# Side-chain changes in a nanobody directed at a CDGSH iron-sulfur domain protein

An asparagine on a short helix, contacted by three binder side chains at once, marked the site examined here. The target was a putative CDGSH iron-sulfur domain-containing protein from Deuterostomia, possibly a single domain of it, and the binder was a nanobody. All structures and binding effects were computed, and none was measured.

Target sequence: MKICGSGKVNHKIDKHEAKVVTKIDIEDLGDVTAFCRCWQSAKFPLCDGTHNKHNKDCGDNVGPLLMNRRTDTS

Starting nanobody: QVQLQESGGGLVQAGGSLRLSCAASGTSSHILSDGWYRQAPGKQREWVAGIYSHGGTDYADFVKGRFTISRDNAKNTVFLQMNSLKPEDTAVYYCNRESYYRGYYYDPWGKGTQVTVSS

A model of the two together, with the target as the first chain:
């Protein structure tokens, strides 16, 4: 089902909640983590690549947010 | 670094089938997705199908159940089974892998394989 242009950003994630808030403690992340920015990942809040179908369906250019833990800052 | 090589293209009559392969070589540490794209002359490259790290798949609407993407992780190879081919499927087909390694994002492309569907 095409959802582009509906005026909504979140079409499927936790729709029973009044507001979707996701908490991640930095200490629980590995060295590199990819987060969803399309709101359609089956592994939300993690990226699973679904942004590629979103981009095709909607003519968009969404990609993940990469969070990188640096292991040595010297 | 990852190198991708497509194969399996060719000339086929409308209604026919082809199976495309994308062999990946080199180092990939955190694969997000593998995908197939296509580009016809004078058109922009368009996404066709994707398979994700967790095994889920998605297809562009124009596929309409005719194509199936799959991946053999042991062989580091991605496939696109294309059935019920139509002349409008004529294009160069490219595979693409999204991954990240040592804090950097990579999405290399293969060189492409020509698919030509005659009426």
């Amino acid at each position: 089902m095409k959802i582009c242009g509906s005026g909504k950003v979140n079409h499927k994630i936790d729709k029973h909640e009044a507001k979707v808030v996701t908490k991640i403690d930095i200490e629980d992340l590995g060295d590199v983590t990819a987060f969803c920015r399309c709101w359609q990942s089956a592994k939300f809040p993690l990226c699973d690549g679904t942004h590629n179908k979103h981009n095709k369906d909607c003519g968009d250019n969404v990609g993940p947010l990469l969070m990188n833990r640096r292991t040595d800052t010297s | 670094q990852v190198q991708l090589q497509e194969s399996g293209g060719g000339l086929v009559q409308a209604g026919g089938s082809l199976r495309l392969s994308c062999a990946a070589s080199g180092t990939s540490s955190h694969i997000l997705s593998d995908g197939w794209y296509r580009q016809a002359p004078g058109k922009q490259r368009e996404w066709v199908a994707g398979i994700y790290s967790h095994g889920g798949t998605d297809y562009a609407d124009f596929v309409k159940g005719r194509f199936t993407i799959s991946r053999d992780n042991a062989k580091n190879t991605v496939f696109l089974q294309m059935n019920s081919l139509k002349p409008e499927d004529t294009a160069v087909y490219y595979c693409n892998r999204e991954s990240y390694y040592r804090g950097y994002y990579y999405d290399p492309w293969g060189k492409g394989t020509q698919v030509t569907v005659s009426s």

Numbering is sequential along each chain and follows no antibody scheme. Residues belong to the binder unless assigned to the target.

That asparagine, target Asn52, met Tyr37, Trp47 and Glu98, while target Lys53 and Lys56 paired with framework carboxylates. CDR2 covered the target loop around Asp48, and CDR3 lay over target Val32, Ala34 and Leu66. Each candidate was made from, and compared with, the best design so far, termed the incumbent.

## Glu98Asp and Asp107Asn

In CDR3, Glu98 hydrogen-bonded to target His51 and Asn52, whereas Asp107 had no stable contact. The predicted outcome was a large loss of affinity. The candidate could not be placed reliably and was dropped. The shorter aspartate may have reached the helix less easily, although neither change was tested alone.

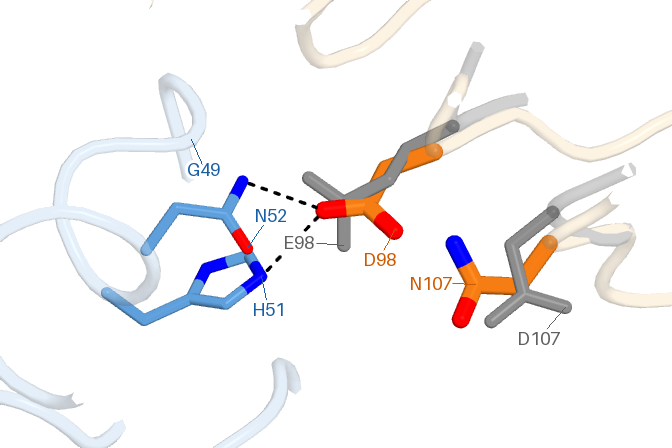
Glu98Asp and Asp107Asn with target His51 and Asn52, showing old side chains in gray, new ones in orange and target residues in blue. Here and below, any dashes link polar atoms that lie close in one sampled model; the text follows the consensus of the predictions, so the two can differ.

## Arg102Tyr and Tyr105Trp

In CDR3, Arg102 had no lasting partner, and Tyr105 rested on target Leu66. The pair gave a better predicted binder and was carried forward. Trp105 covered target Pro64 as well as Leu66, while Tyr102 grazed target Asp31, Val32 and Asn68. The larger indole plausibly buried more nonpolar surface.

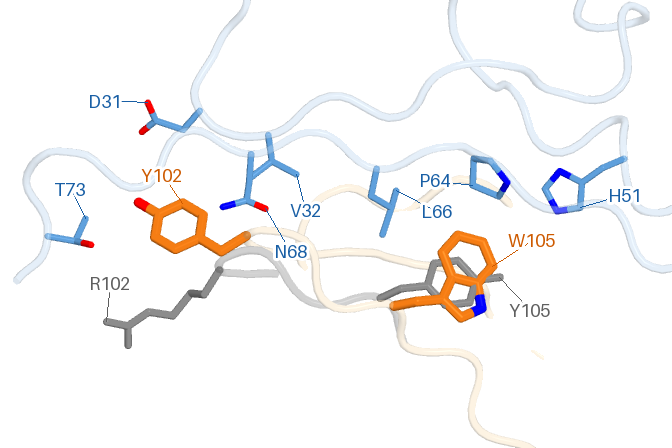
Arg102Tyr and Tyr105Trp with target Asp31, Val32, Pro64, Leu66 and Asn68.

## Ser29Leu and Tyr102Arg

Ser29 in CDR1 made no stable contact, and Tyr102 only brushed the target. By the model's reckoning, this candidate bound about as well as the incumbent, which was retained. Leu29 found no partner, and Arg102 skimmed target Val32, Asn68 and Thr71. This suggested that Trp105 accounted for most of the preceding gain.

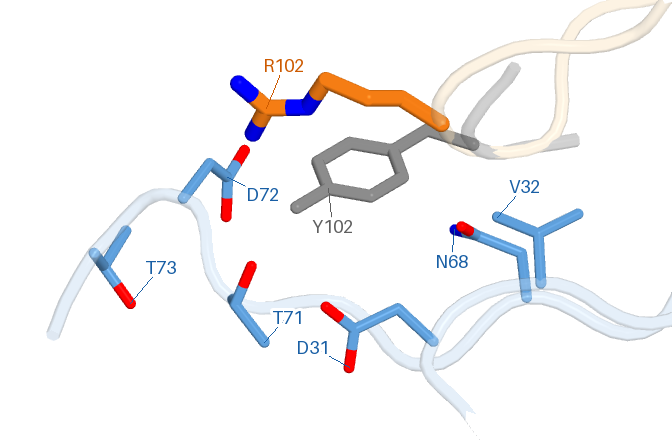
Tyr102Arg with target Val32, Asn68 and Thr71.

## Trp105Ile

Trp105 lay against target Pro64 and Leu66. The model indicated impaired binding for isoleucine, so tryptophan stayed. Ile105 touched the same residues, presumably covering less of them. Elsewhere, Ser33 and Ser53 gained contacts, but Tyr37 and Trp47 lost target Asn52, and Glu46 lost its salt bridge to target Lys56, suggesting that the binder had shifted.

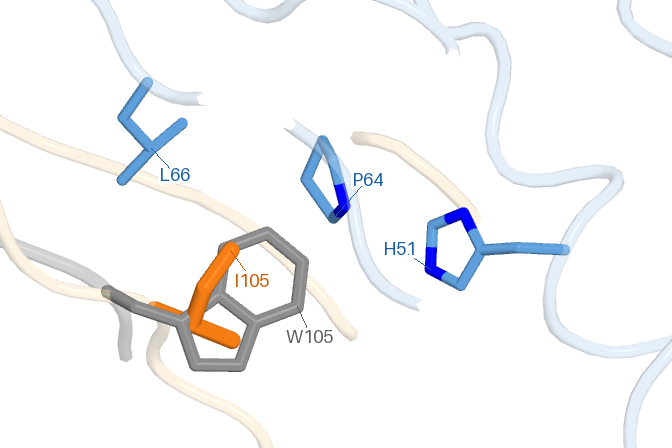
Trp105Ile with target His51, Pro64 and Leu66.

## Tyr101Gly

Tyr101 in CDR3 made only glancing contact with target Val32. A gain of affinity was predicted, and glycine was kept. Gly101 itself scarcely met target Val32 and Asn68, but Tyr102 now packed against the latter. Less bulk or greater backbone freedom may have let the neighbouring ring settle.

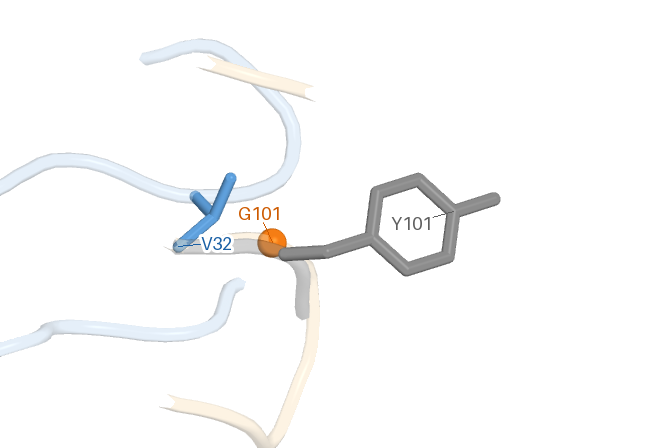
Tyr101Gly with target Val32.

## Glu98Asp and Tyr102Arg

Glu98 bonded to target His51 and Asn52, and Tyr102 lay on target Asp31, Asn68 and Arg69. The changes gave a far worse predicted binder and were discarded. Asp98 kept both hydrogen bonds, and Arg102 formed a salt bridge with target Asp31 and a hydrogen bond to target Thr71. However, Leu32 lost target Asp48 and Gly49, and Ala60 lost target Lys56. Holding the same bonds with a shorter side chain may have disturbed the packing elsewhere, though the arginine could also have contributed.

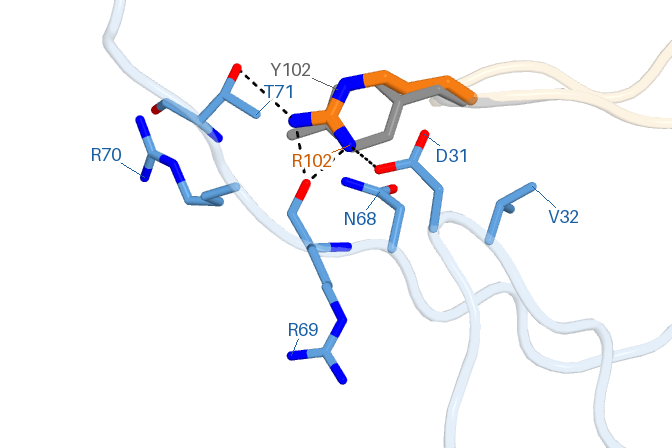
Tyr102Arg with target Asp31, Asn68, Arg69 and Thr71.

## His30Arg and Tyr59Phe

His30 in CDR1 grazed target Val32, and Tyr59 in CDR2 bonded through its backbone to target Lys53. The model judged this candidate a stronger binder, and it became the incumbent. Arg30 packed against target Val32 and formed a salt bridge with target Asp31, while Phe59 preserved the backbone bond. The new charge pair was a plausible explanation, but the changes were not separated.

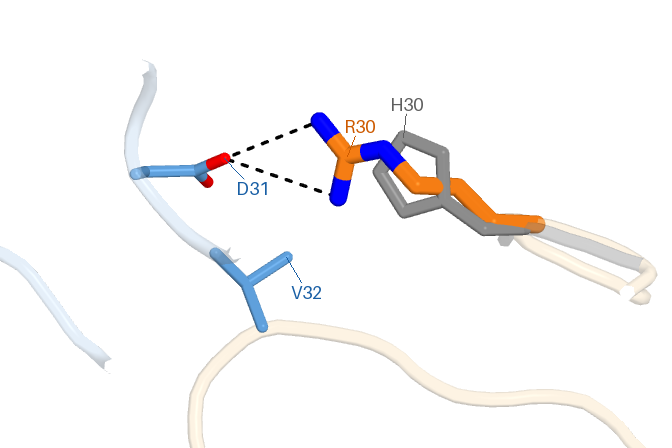
His30Arg with target Asp31 and Val32.

## Tyr52Lys, Asp58Gln, Tyr102Thr and Gly103Asn

In CDR2, Tyr52 covered target Asp48, Gly49 and Thr50, and Asp58 touched target Lys53. Tyr102 met target Asp31 and Asn68, and the Gly103 backbone bonded to the latter. Modelled binding was severely impaired, and the incumbent stood. No dependable pose emerged. Removing two aromatic rings could have cost packing on both sides of the site.

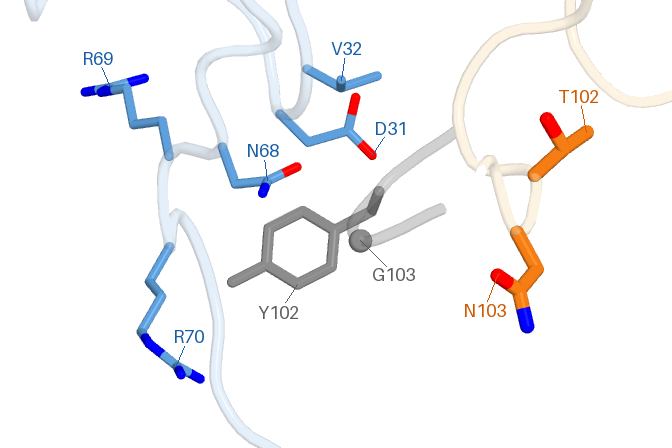
Tyr102Thr and Gly103Asn laid onto the earlier design's pose, with target Asp31 and Asn68.

## Asp58Gln and Phe59Gln

Both original residues contacted target Lys53, Phe59 through its backbone. The prediction was a loss of affinity, and the pair was not adopted. Gln58 added packing and a hydrogen bond with target Thr50, and Gln59 retained the backbone bond. These contacts did not explain the loss.

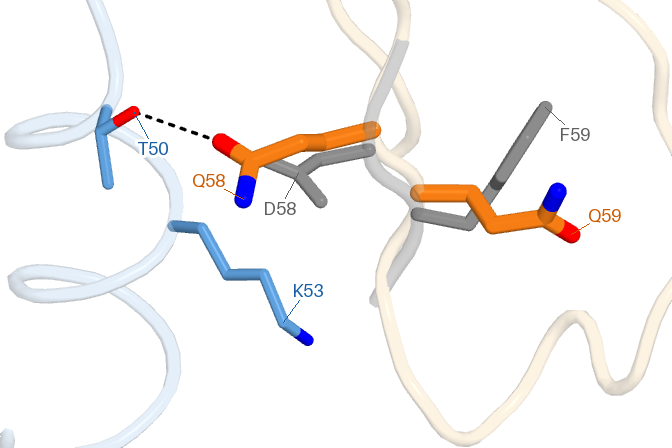
Asp58Gln and Phe59Gln with target Thr50 and Lys53.

## Gly101Asp and Tyr102Arg

Gly101 lightly touched target Val32 and Asn68, and Tyr102 rested on target Asp31 and Asn68. The result was a worse predicted binder, which was set aside. Asp101 grazed target Val32, Arg102 bonded to the backbone of target Arg69, and Arg30 lost its salt bridge. The added carboxylate may have disturbed that charge pair, and the loss of ring packing may also have mattered.

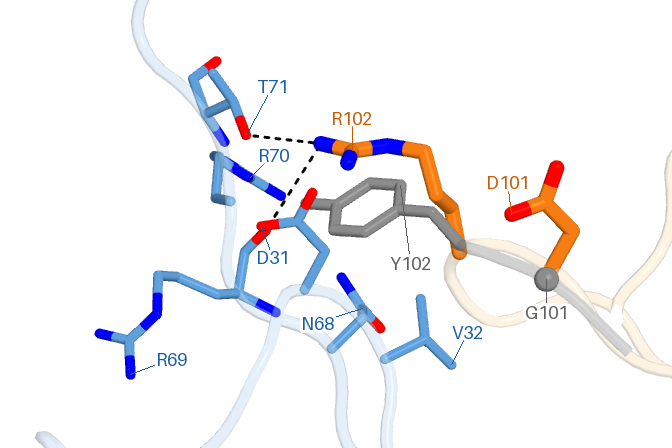
Gly101Asp and Tyr102Arg with target Asp31, Val32, Asn68 and Arg69.

## Gly56Leu and Asp58Gln

In CDR2, Gly56 had no steady partner, and Asp58 lay against target Lys53. By the model's estimate, this candidate bound far more weakly than the incumbent, which remained. Leu56 brushed target Lys53, while Gln58 touched target Lys53 and Lys56 and bonded to target Asp57. These contacts farther along the helix suggested a displaced binder.

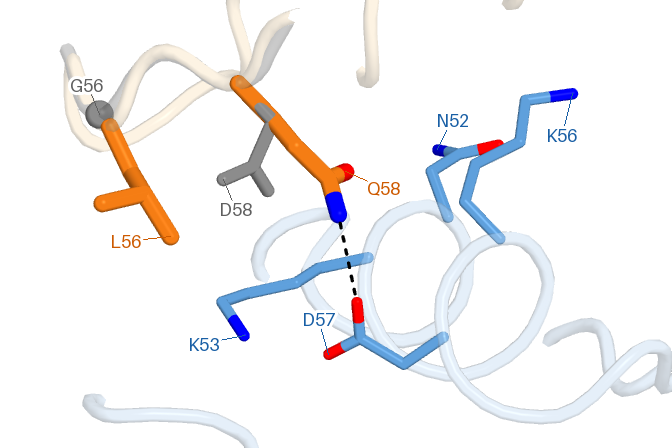
Gly56Leu and Asp58Gln with target Lys53, Lys56 and Asp57, the old binder laid onto the new pose.

## His54Asp, Gly56Leu, Asp58Gln and Tyr106Glu

His54 in CDR2 packed against target Lys43 and Asp48 and hydrogen-bonded to the latter. Asp58 touched target Lys53, while Gly56 and CDR3 Tyr106 lacked stable contacts. The model returned improved binding, and all four changes were carried forward.

Gln58 bonded to target Thr50 while still touching target Lys53, and Leu56 grazed target Asp48 and Thr50. Tyr52 gained a bond to the backbone of target Gly49, which Leu32 no longer touched. Asp54 sat near the like charge of target Asp48, normally a penalty, so the contacts explained the gain only partly. Compared with the preceding candidate, His54Asp, Tyr106Glu or both apparently altered how Leu56 and Gln58 were accommodated.

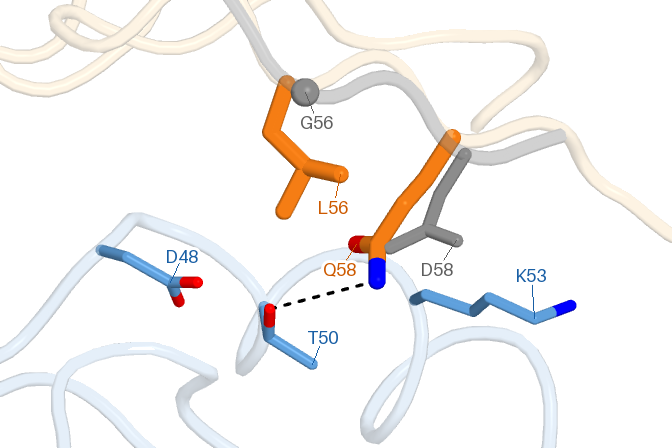
Gly56Leu and Asp58Gln with target Asp48, Thr50 and Lys53.

## Gln58Glu, Gly101Tyr, Tyr102Arg and Trp105Tyr

Gln58 bonded to target Thr50, and Gly101 skimmed target Val32 and Asn68. Tyr102 covered target Asp31, Asn68 and Arg70, and Trp105 covered target Pro64 and Leu66. A large loss of affinity was predicted, and the candidate was dropped. Its placement was uncertain, but the three CDR3 reversions probably undid the packing gained earlier.

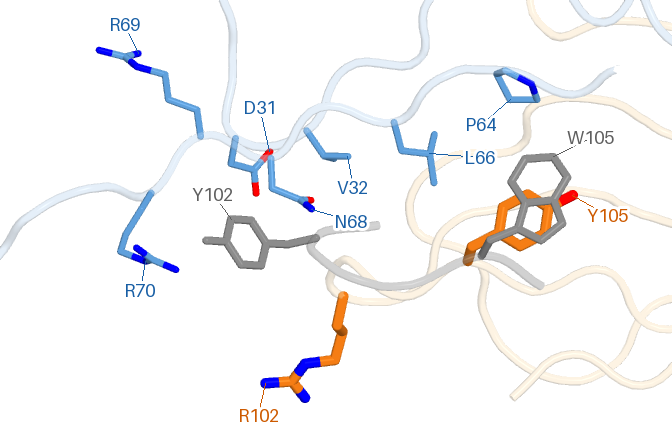
Tyr102Arg and Trp105Tyr laid onto the earlier design's pose, with target Asp31, Pro64, Leu66 and Asn68.

## Tyr52Thr, Leu56His, Gln58His and Gly103His

Tyr52, Gln58 and, marginally, Leu56 converged on target Thr50, while the Gly103 backbone bonded to target Asn68. These changes made a far worse binder in the model and were rejected. No reliable complex was obtained. Threonine probably could not replace the ring's broad contact, and histidine may have constrained the backbone at position 103.

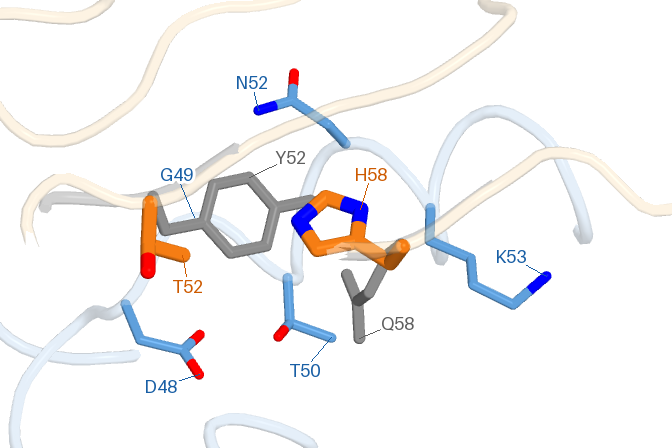
Tyr52Thr and Gln58His laid onto the earlier design's pose, with target Asp48, Gly49, Thr50 and Lys53.

## Arg30Glu, Leu32Phe, Tyr100Val and Tyr102Ser

Arg30 paired with target Asp31, and Leu32 touched target Cys47 and Asp48. Tyr100 covered target Val32, Ala34 and Leu66, and Tyr102 lay on target Asp31, Asn68 and Arg70. The model rated this candidate far weaker than the incumbent, which was kept. Its contacts could not be assigned with confidence. Charge repulsion from target Asp31 and the loss of two tyrosine rings were plausible causes.

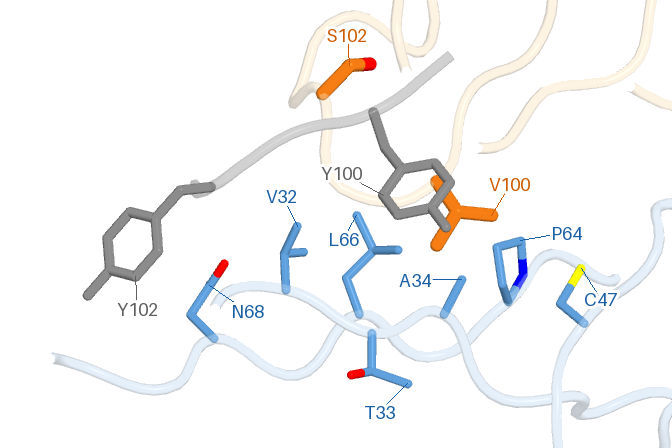
Tyr100Val and Tyr102Ser laid onto the earlier design's pose, with target Val32, Ala34, Leu66 and Asn68.

## Arg30His, Gln58Asp, Glu98Asp and Tyr102Arg

Arg30 and Tyr102 both contacted target Asp31, Gln58 bonded to target Thr50, and Glu98 bonded to target His51 and Asn52. Computed binding was greatly impaired, and the incumbent was unchanged. No trustworthy pose was found, although shorter side chains at positions 30, 58 and 98 may have weakened several polar contacts together.

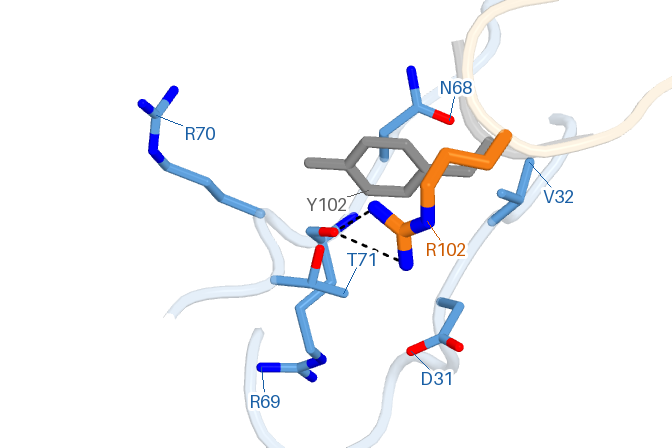
Tyr102Arg with target Asp31, Asn68 and Arg70.

## The final design and the target's preferences

The best design carried His30Arg, His54Asp, Gly56Leu, Asp58Gln, Tyr59Phe, Tyr101Gly, Arg102Tyr, Tyr105Trp and Tyr106Glu. It was predicted to bind far better than the starting nanobody, and its interface was modelled with confidence.

Final nanobody: QVQLQESGGGLVQAGGSLRLSCAASGTSSRILSDGWYRQAPGKQREWVAGIYSDGLTQFADFVKGRFTISRDNAKNTVFLQMNSLKPEDTAVYYCNRESYGYGYWEDPWGKGTQVTVSS

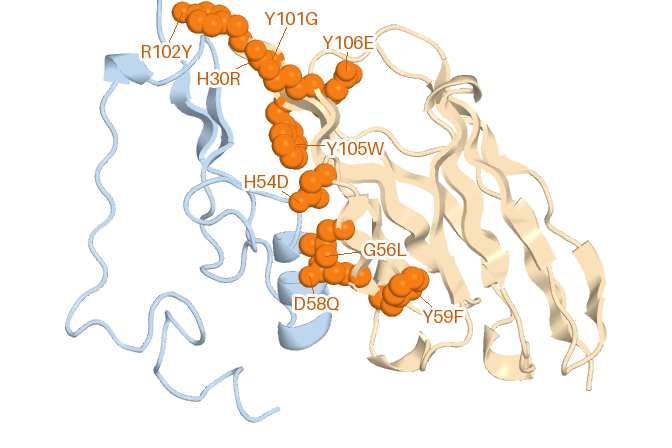
The final complex, with the target in pale blue, the binder in pale orange and side chains that differ from the start as orange spheres.

Over the target's strands, the predictions favoured aromatic side chains at positions 100, 102 and 105, with glycine at 101. Single changes supported tryptophan over isoleucine at 105 and glycine over tyrosine at 101, whereas the other preferences were inferred from combined changes. These included arginine at 30 opposite target Asp31, tyrosine at 52 over the target loop, and glutamate at 98 reaching target His51 and Asn52. Framework residues Tyr37, Glu46, Trp47, Asp61 and Phe62 supplied aromatic and acidic partners for the target helix but were never varied.

The predictions disfavoured every candidate that shortened Glu98 to aspartate or replaced Tyr52, Tyr100, Gly103 or Trp105. Arginine at 102 appeared tolerated while the tyrosine only grazed the target, but occurred only in weaker predicted binders once that ring had settled. Glutamine at 58 was favoured only alongside Asp54, Leu56 and Glu106, so the predictions supported keeping those four together.